# Side-chain swaps at the interface of a minibinder with SsrA-binding protein

The target is SsrA-binding protein from Candidatus Berkelbacteria.

Target sequence: MKSVASNKKAFFDYKILDDLEAGLVLTGPEIKAIRAKQVNITGSYVKPFADESGNNELWWVGSHFAIDGDESRSKKLLLNKIEIERLVGKLTGKGLTILPLELYLSRGRAKLKIGLGSRKNQADKREELRRRDIDRDIDRQVTDRRAPTERGQASR

Starting binder: MLEEFEGFSDDALEVLLQLAAHALDPKANPSDVQEAVEYYLDDDEDDDEEVKRAASIIRDLVAAGSAEARRVKRRIYDFAMNELYRRRRRRR

Co-folded model of the target and the binder:
Amino acid sequence: MKSVASNKKAFFDYKILDDLEAGLVLTGPEIKAIRAKQVNITGSYVKPFADESGNNELWWVGSHFAIDGDESRSKKLLLNKIEIERLVGKLTGKGLTILPLELYLSRGRAKLKIGLGSRKNQADKREELRRRDIDRDIDRQVTDRRAPTERGQASR
Amino acid sequence: MLEEFEGFSDDALEVLLQLAAHALDPKANPSDVQEAVEYYLDDDEDDDEEVKRAASIIRDLVAAGSAEARRVKRRIYDFAMNELYRRRRRRR
């Protein structure tokens, strides 16, 4: 599998509970952009939409493909009906959302990993920021002096 | 016709599905559908005969433009979607 783009913001903002692979309806220029890694998926999302017959479809909205033409065209996701209904059924009333996680090439064909995400609360985000700072800083000693002393109420 | 598709690789079925879905979408720009078909027909990176066959079948159905051709595209879509789903389950 060759990764093309990853939605790092989704992993920061959401706890990913479940994922699956979806196919994509793409134009020729969009396929070329994927192979050239000229795609940005950050800030994009997946929206369920009922067709005229009431059957749910999943659409990928807000991606950016470096092409001549409509760079932000919404793209239909290709999933089996059972898979779609399972995801949509989990959304109802639960504060979950469907997120694009990773765009990749599988045997030369573009695929989008999508997932159910639960939005992290402020305490979870604060903890994740501390982990990211530690992981990014090779010189953890500077950061590891625990420079951000937890205020009494702000400790985890 | 569907007999032929039973022997297709997963890659060829995925192309067949993607192109059939695109061609069946009433909101799709016809030139975008044509460009996607041409991409697979002219793709030199991975010379898969079944992928090119899948693309040529959809090209010909789009060119025909008849109600019968539309029904055939719908049958192809249903077959490819269901077969890929069954194969995914069996790979476990």

All structures and effects on binding are computed rather than measured, and reflect how a predictive model judges each interface.

## Binder helices 2 and 5 and the loops

In round 1, binding probably deteriorates for the binder variant Glu45→Ile/Met81→Leu. Loop residue Glu45 forms a salt bridge with target Arg35 that isoleucine cannot make, and binder Asp43 also loses its bridge to that arginine. In helix 5, Leu81 keeps methionine's contacts with target Leu79 and Asn80 but gives up Leu78. Either swap could be responsible, and the starting design remains the running best.

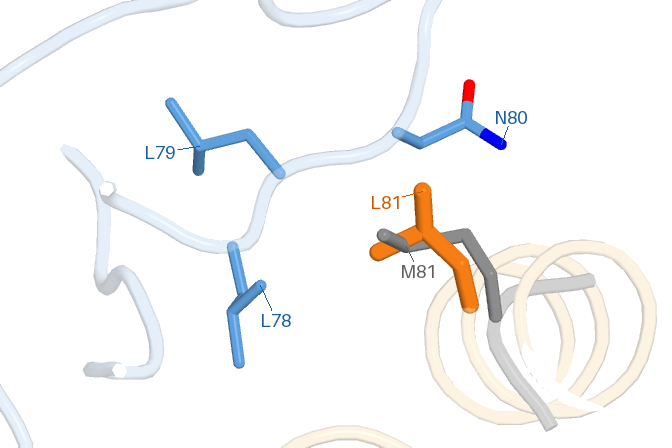
Met81→Leu beside target Leu78, Leu79 and Asn80, with the old side chain gray, the new one orange and target residues blue. Here and below, any dashes link polar atoms that lie close in one sampled model; the text follows the consensus of the predictions, so the two can differ.

Applied to the running best in round 2, Glu14→Arg/Leu17→Met is predicted to disfavor binding strongly. In binder helix 2, Glu14 pairs with target Lys111, although it lies near the like-charged target Glu21, and Leu17 rests against target Leu78. Arginine might repel Lys111, but the variant cannot be placed reliably on the target, so the cause is uncertain. Both swaps are dropped.

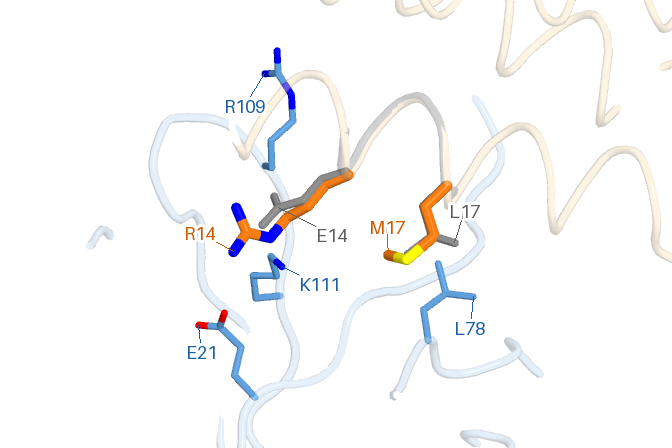
Glu14→Arg/Leu17→Met overlaid on the earlier design's pose, with target Glu21, Leu78, Arg109 and Lys111.

Round 3 gives mutant Asp25→Glu; predicted binding is enhanced. The aspartate, in a binder loop, only grazes target Trp59. Glutamate carries the same charge one methylene farther and also brushes target Val25 and Lys76. Such faint contacts do not explain the gain, but Glu25 joins the running best.

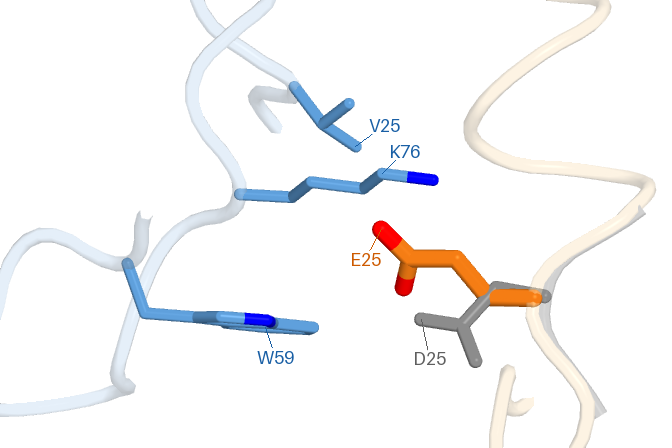
Asp25→Glu with target Val25, Trp59 and Lys76.

For the Ala21→Asp/Val51→Gly variant of round 4, binding probably deteriorates sharply. Ala21 in helix 2 lightly touches target Val25 and Leu78, and Val51 in helix 4 just reaches target Arg109. The modelled arrangement is too uncertain to reveal new contacts. A charge beside hydrophobic side chains may be costly, and glycine may loosen the helix. Neither swap is kept.

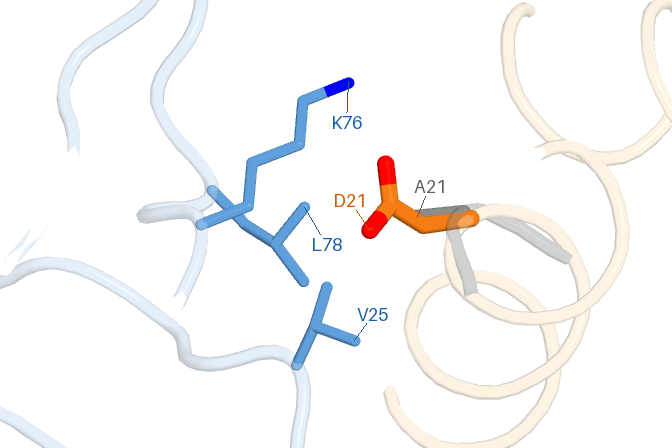
Ala21→Asp overlaid on the earlier design's pose, with target Val25, Lys76 and Leu78.

Applied in round 5, Glu14→Asp/Met81→Ile is computed to favor binding. The shorter Asp14 retains the salt bridge to target Lys111, while Ile81 covers target Leu78, Leu79 and Asn80 as methionine does. Less flexible side chains may make the same contacts at a lower entropic cost, although neither swap can be credited alone. Both are carried forward.

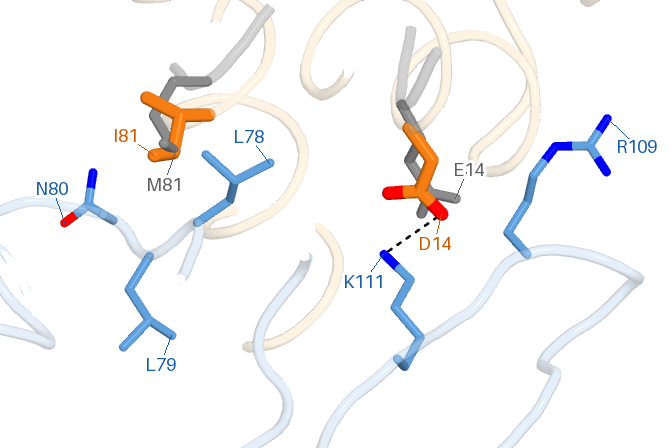
Glu14→Asp/Met81→Ile with target Leu78, Leu79, Asn80, Arg109 and Lys111.

Round 6 gives mutant Ala21→Leu/Arg88→Tyr; predicted binding is greatly diminished. In the running best, Ala21 sits against target Leu78, and Arg88 in helix 5 forms a salt bridge with target Glu83. Leucine may crowd the first site, and tyrosine removes the charge from the second. No dependable model of the complex emerges to distinguish these effects, and the pair is discarded.

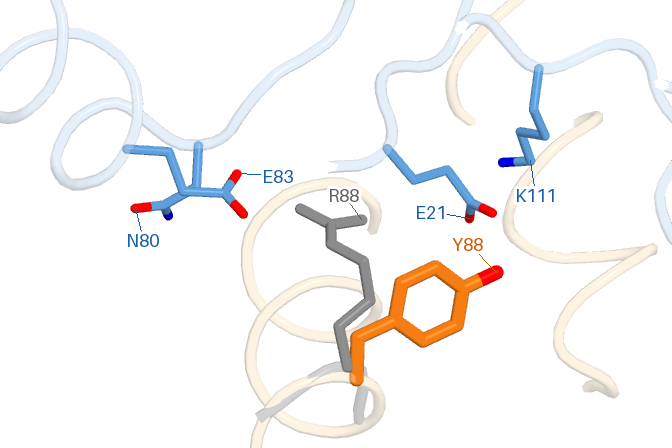
Arg88→Tyr overlaid on the earlier design's pose, with target Glu21, Asn80, Glu83 and Lys111.

## Helix 3 and the contacts along helices 2 and 5

For the Tyr39→Ile variant of round 7, binding probably improves. Tyr39 in binder helix 3 lies against target Ile31, Lys32 and Arg35 and hydrogen-bonds to the arginine. Isoleucine keeps Ile31 and Lys32, leaves Arg35 and reaches target Gly28. A compact aliphatic group apparently suits the start of this target helix, even though binder Asp32 loses contact with target Thr27. Ile39 enters the running best.

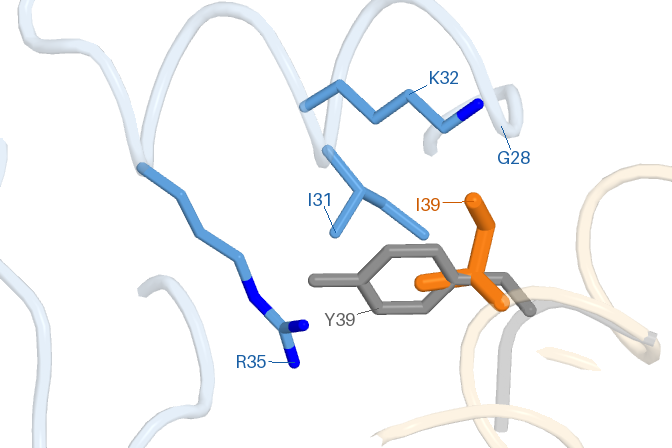
Tyr39→Ile with target Gly28, Ile31, Lys32 and Arg35.

Applied in round 8, Leu17→Thr/Tyr85→Val is predicted to be roughly binding-neutral. Threonine nearly abandons leucine's contact with target Leu78. In helix 5, Val85 keeps tyrosine's contacts with target Asn80 and Glu83 but loses Ile82. Binder Tyr77 now meets target Leu78, which may compensate for the smaller side chains. The running best is unchanged.

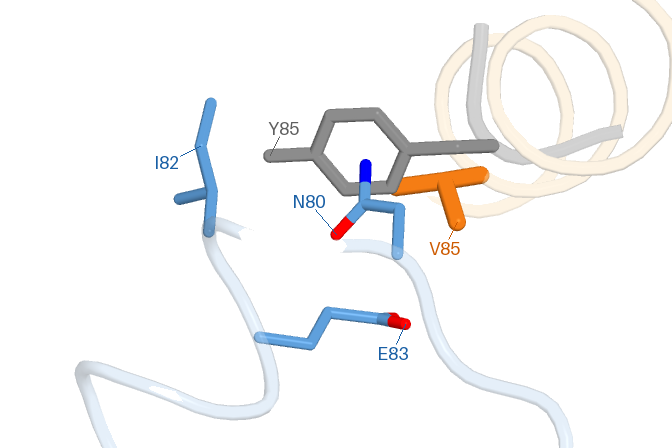
Tyr85→Val with target Asn80, Ile82 and Glu83.

Round 9 gives mutant Asp14→Thr; predicted binding is essentially preserved. The salt bridge to target Lys111 gives way to packing against target Arg109 and Lys111. The charge therefore seems dispensable when a small polar residue can rest against these long side chains. With no clear gain, Asp14 stays.

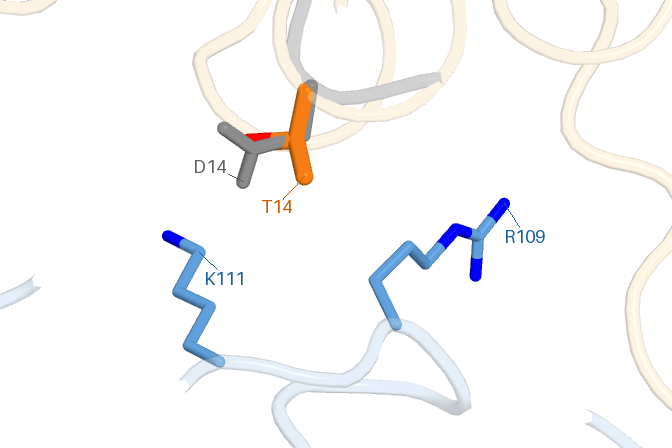
Asp14→Thr with target Arg109 and Lys111, the old binder overlaid on the new pose.

For the Asp43→Glu/Tyr85→Asn variant of round 10, binding probably deteriorates markedly. Either acid at loop position 43 pairs with target Arg35. Asn85 hydrogen-bonds to target Asn80 and Glu83 but lacks tyrosine's packing against Ile82 and Glu83, and binder Asn82 loses its hydrogen bond to target Asn80. The new polar bonds may be a poor substitute for the nonpolar surface that tyrosine and valine both offer, although Glu43 could contribute. The variant is set aside.

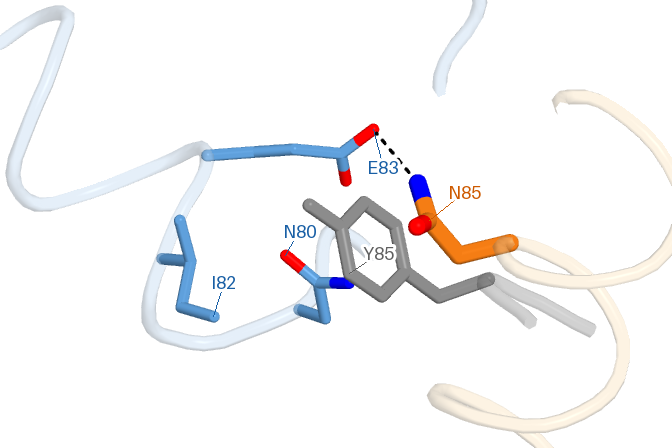
Tyr85→Asn with target Asn80, Ile82 and Glu83.

Applied in round 11, Asp14→Trp/Ala21→Lys is expected to disfavor binding heavily. Tryptophan replaces the acidic partner of target Lys111 with a large ring, and lysine adds length and charge where alanine meets target Leu78. Either might unseat helix 2, but the variant's placement is unreliable. Neither swap is retained.

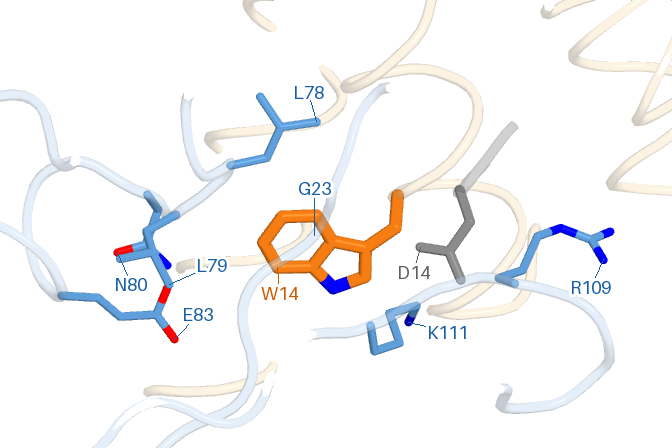
Asp14→Trp with target residues including Gly23, Leu78, Arg109 and Lys111.

Round 12 gives mutant Ile39→His/Tyr40→Asp; computed binding is much diminished. Both original residues touch target Ile31, and neither replacement does. His39 instead hydrogen-bonds to target Arg35 and the Gly108 backbone, while Asp40 forms a salt bridge with target Arg109. Binder Glu35 leaves target Pro29, and helix 2 contacts shift. The added polar interactions apparently cannot replace hydrophobic packing, and the running best stands.

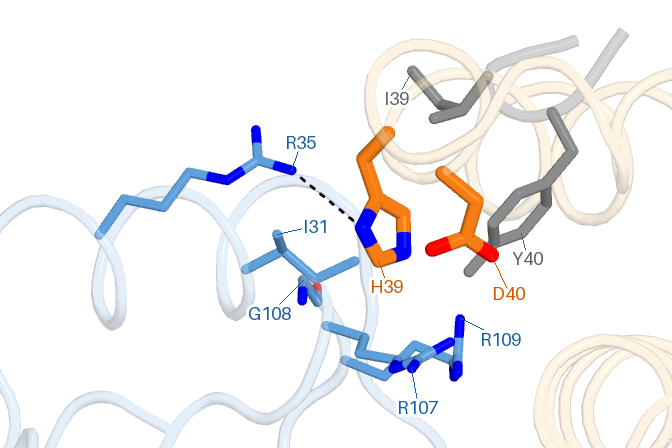
Ile39→His/Tyr40→Asp with target Ile31, Arg35, Arg107, Gly108 and Arg109, the old binder overlaid on the new pose.

## The binding face of helix 2

For the Leu17→Phe variant of round 13, binding probably deteriorates severely. Both side chains contact target Leu78, and binder Asp32 and Glu35 even gain contacts with target Thr27 and Gly28, respectively. The contacts do not account for the decline, though the rigid ring may fit poorly in a space that accepts leucine or threonine. Leu17 is kept.

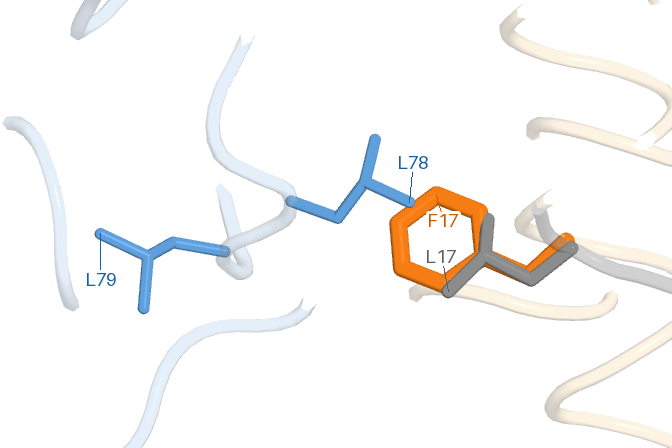
Leu17→Phe with target Leu78 and Leu79.

Applied in round 14, Asp11→Asn/Val15→Tyr is predicted to disfavor binding. Asn11 still touches target Arg107 and gains hydrogen bonds to target Arg109, but loses aspartate's salt bridge to Arg107. Tyr15, like valine, lies against Arg109, while binder Asp46 loses its bridge to that residue. Reduced charge pairing is a plausible cause, as is the bulk of tyrosine. Both swaps are dropped.

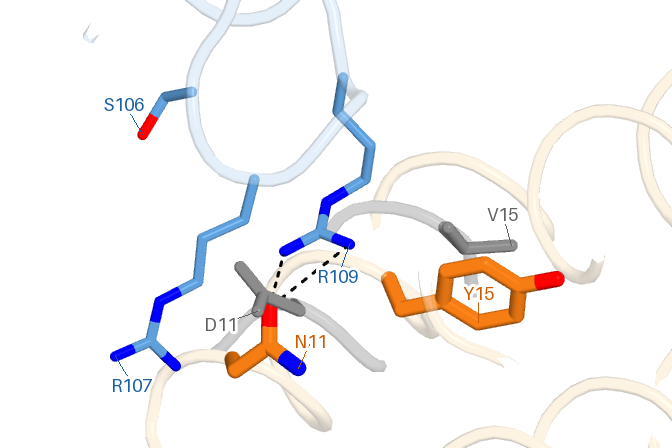
Asp11→Asn/Val15→Tyr with target Ser106, Arg107 and Arg109.

Round 15 gives mutant Ala21→Met; modelled binding is sharply diminished. Methionine extends beyond alanine's contact with target Leu78 to reach target Val25 and Lys76, yet its bulk may hold the two surfaces apart. This single swap suggests a size limit, consistent with the paired swaps that put aspartate, leucine or lysine here. Ala21 remains.

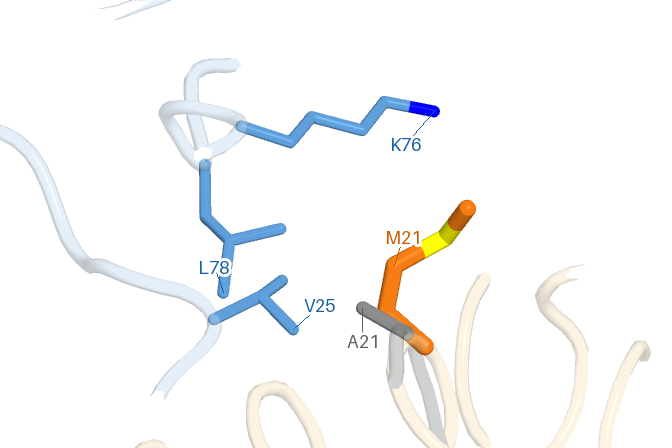
Ala21→Met with target Val25, Lys76 and Leu78.

For the His22→Leu/Ala80→Ser variant of round 16, binding probably improves. Leu22 keeps histidine's contacts with target Val25 and Thr27 and adds Leu26, plausibly a better match for this partly hydrophobic loop. Position 80 in helix 5 has no persistent target contact before or after, but an indirect contribution is possible. Binder Asp14 and Tyr77 gain packing against target Arg109 and Leu78, respectively, while binder Asp46 loses its bridge to Arg109. Both swaps join the running best.

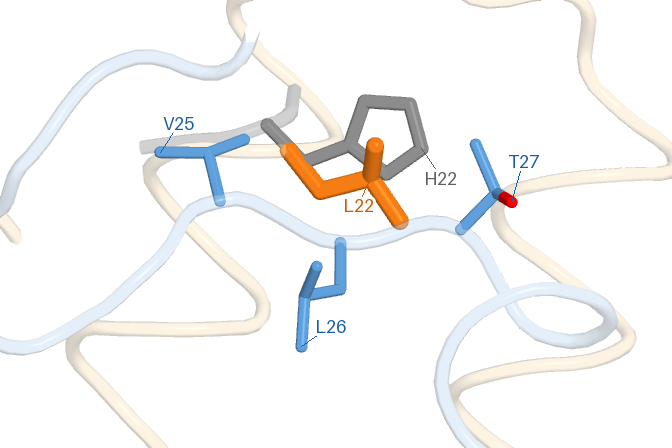
His22→Leu with target Val25, Leu26 and Thr27.

## The interface periphery

Applied in round 17, Arg88→Lys is computed to be about binding-neutral. Lysine preserves the salt bridge to target Glu83, suggesting that positive charge matters more here than arginine's particular shape. The running best keeps Arg88.

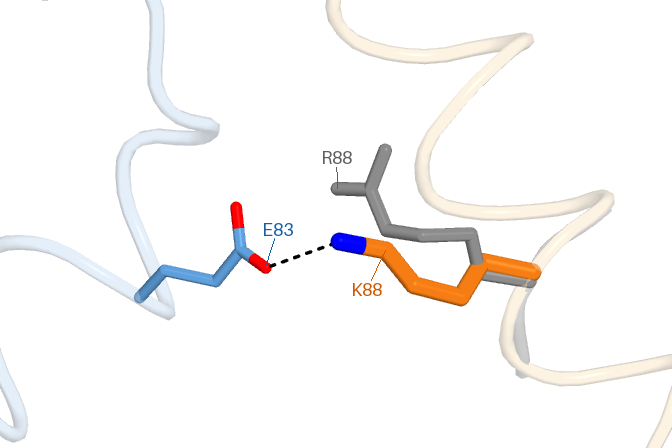
Arg88→Lys with target Glu83.

Round 18 gives mutant Lys27→Arg/Lys52→Val; predicted binding is largely preserved. Neither binder position, in a loop and in helix 4 respectively, engages the target consistently before or after. Binder Glu25 loses a salt bridge to target Arg73 without evident net cost. The swaps are not adopted.

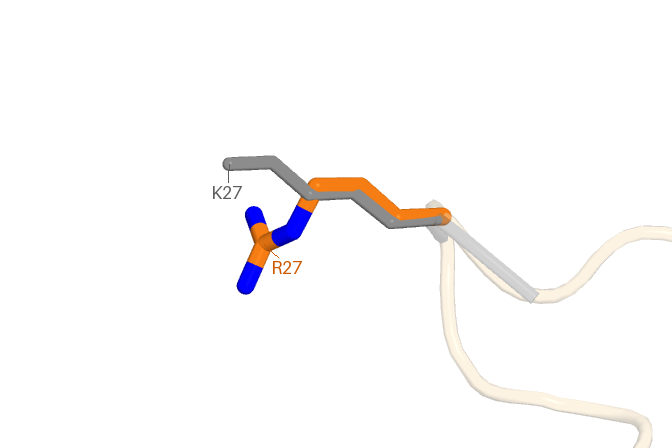
Lys27→Arg, with no target residue near enough to be drawn.

## The interface as a whole

The best design overall is that of round 16, which carries Glu14→Asp/His22→Leu/Asp25→Glu/Tyr39→Ile/Ala80→Ser/Met81→Ile. It is predicted to bind far better than the starting design, and its interface is modelled with confidence.

Final binder: MLEEFEGFSDDALDVLLQLAALALEPKANPSDVQEAVEIYLDDDEDDDEEVKRAASIIRDLVAAGSAEARRVKRRIYDFSINELYRRRRRRR

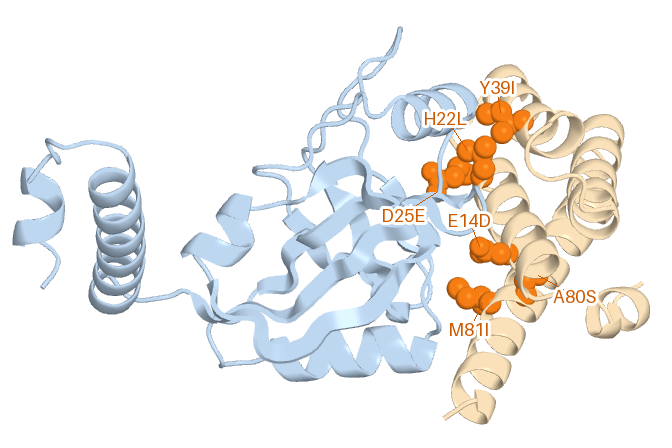
The final complex, with the target pale blue, the binder pale orange and side chains that differ from the start as orange spheres.

The predictions favor closely fitted hydrophobic side chains on two parts of the target. Around target Leu78, they favor leucine at binder position 17, a small alanine at 21 and isoleucine at 81, with binder Tyr77 alongside. Along the target stretch from Val25 to Lys32, they favor binder Leu22, Ile39 and Tyr40. Single swaps support the choices at 17, 21 and 39, whereas those at 22, 40 and 81 rest on paired swaps. Binder position 85 appears to need some nonpolar surface against target Asn80 and Glu83.

Around this packing, the favored design supplies complementary charges: binder Asp11 for target Arg107 and Arg109, binder Asp43 for target Arg35, and binder Glu25 near target Arg73. Binder position 14 accepts aspartate or threonine beside target Lys111, and position 88 accepts either arginine or lysine opposite target Glu83. The predictions argue against enlarging binder position 21, placing phenylalanine at 17 and, less certainly, putting large residues at 14 or trading the packing at 39, 40 and 85 for polar bonds.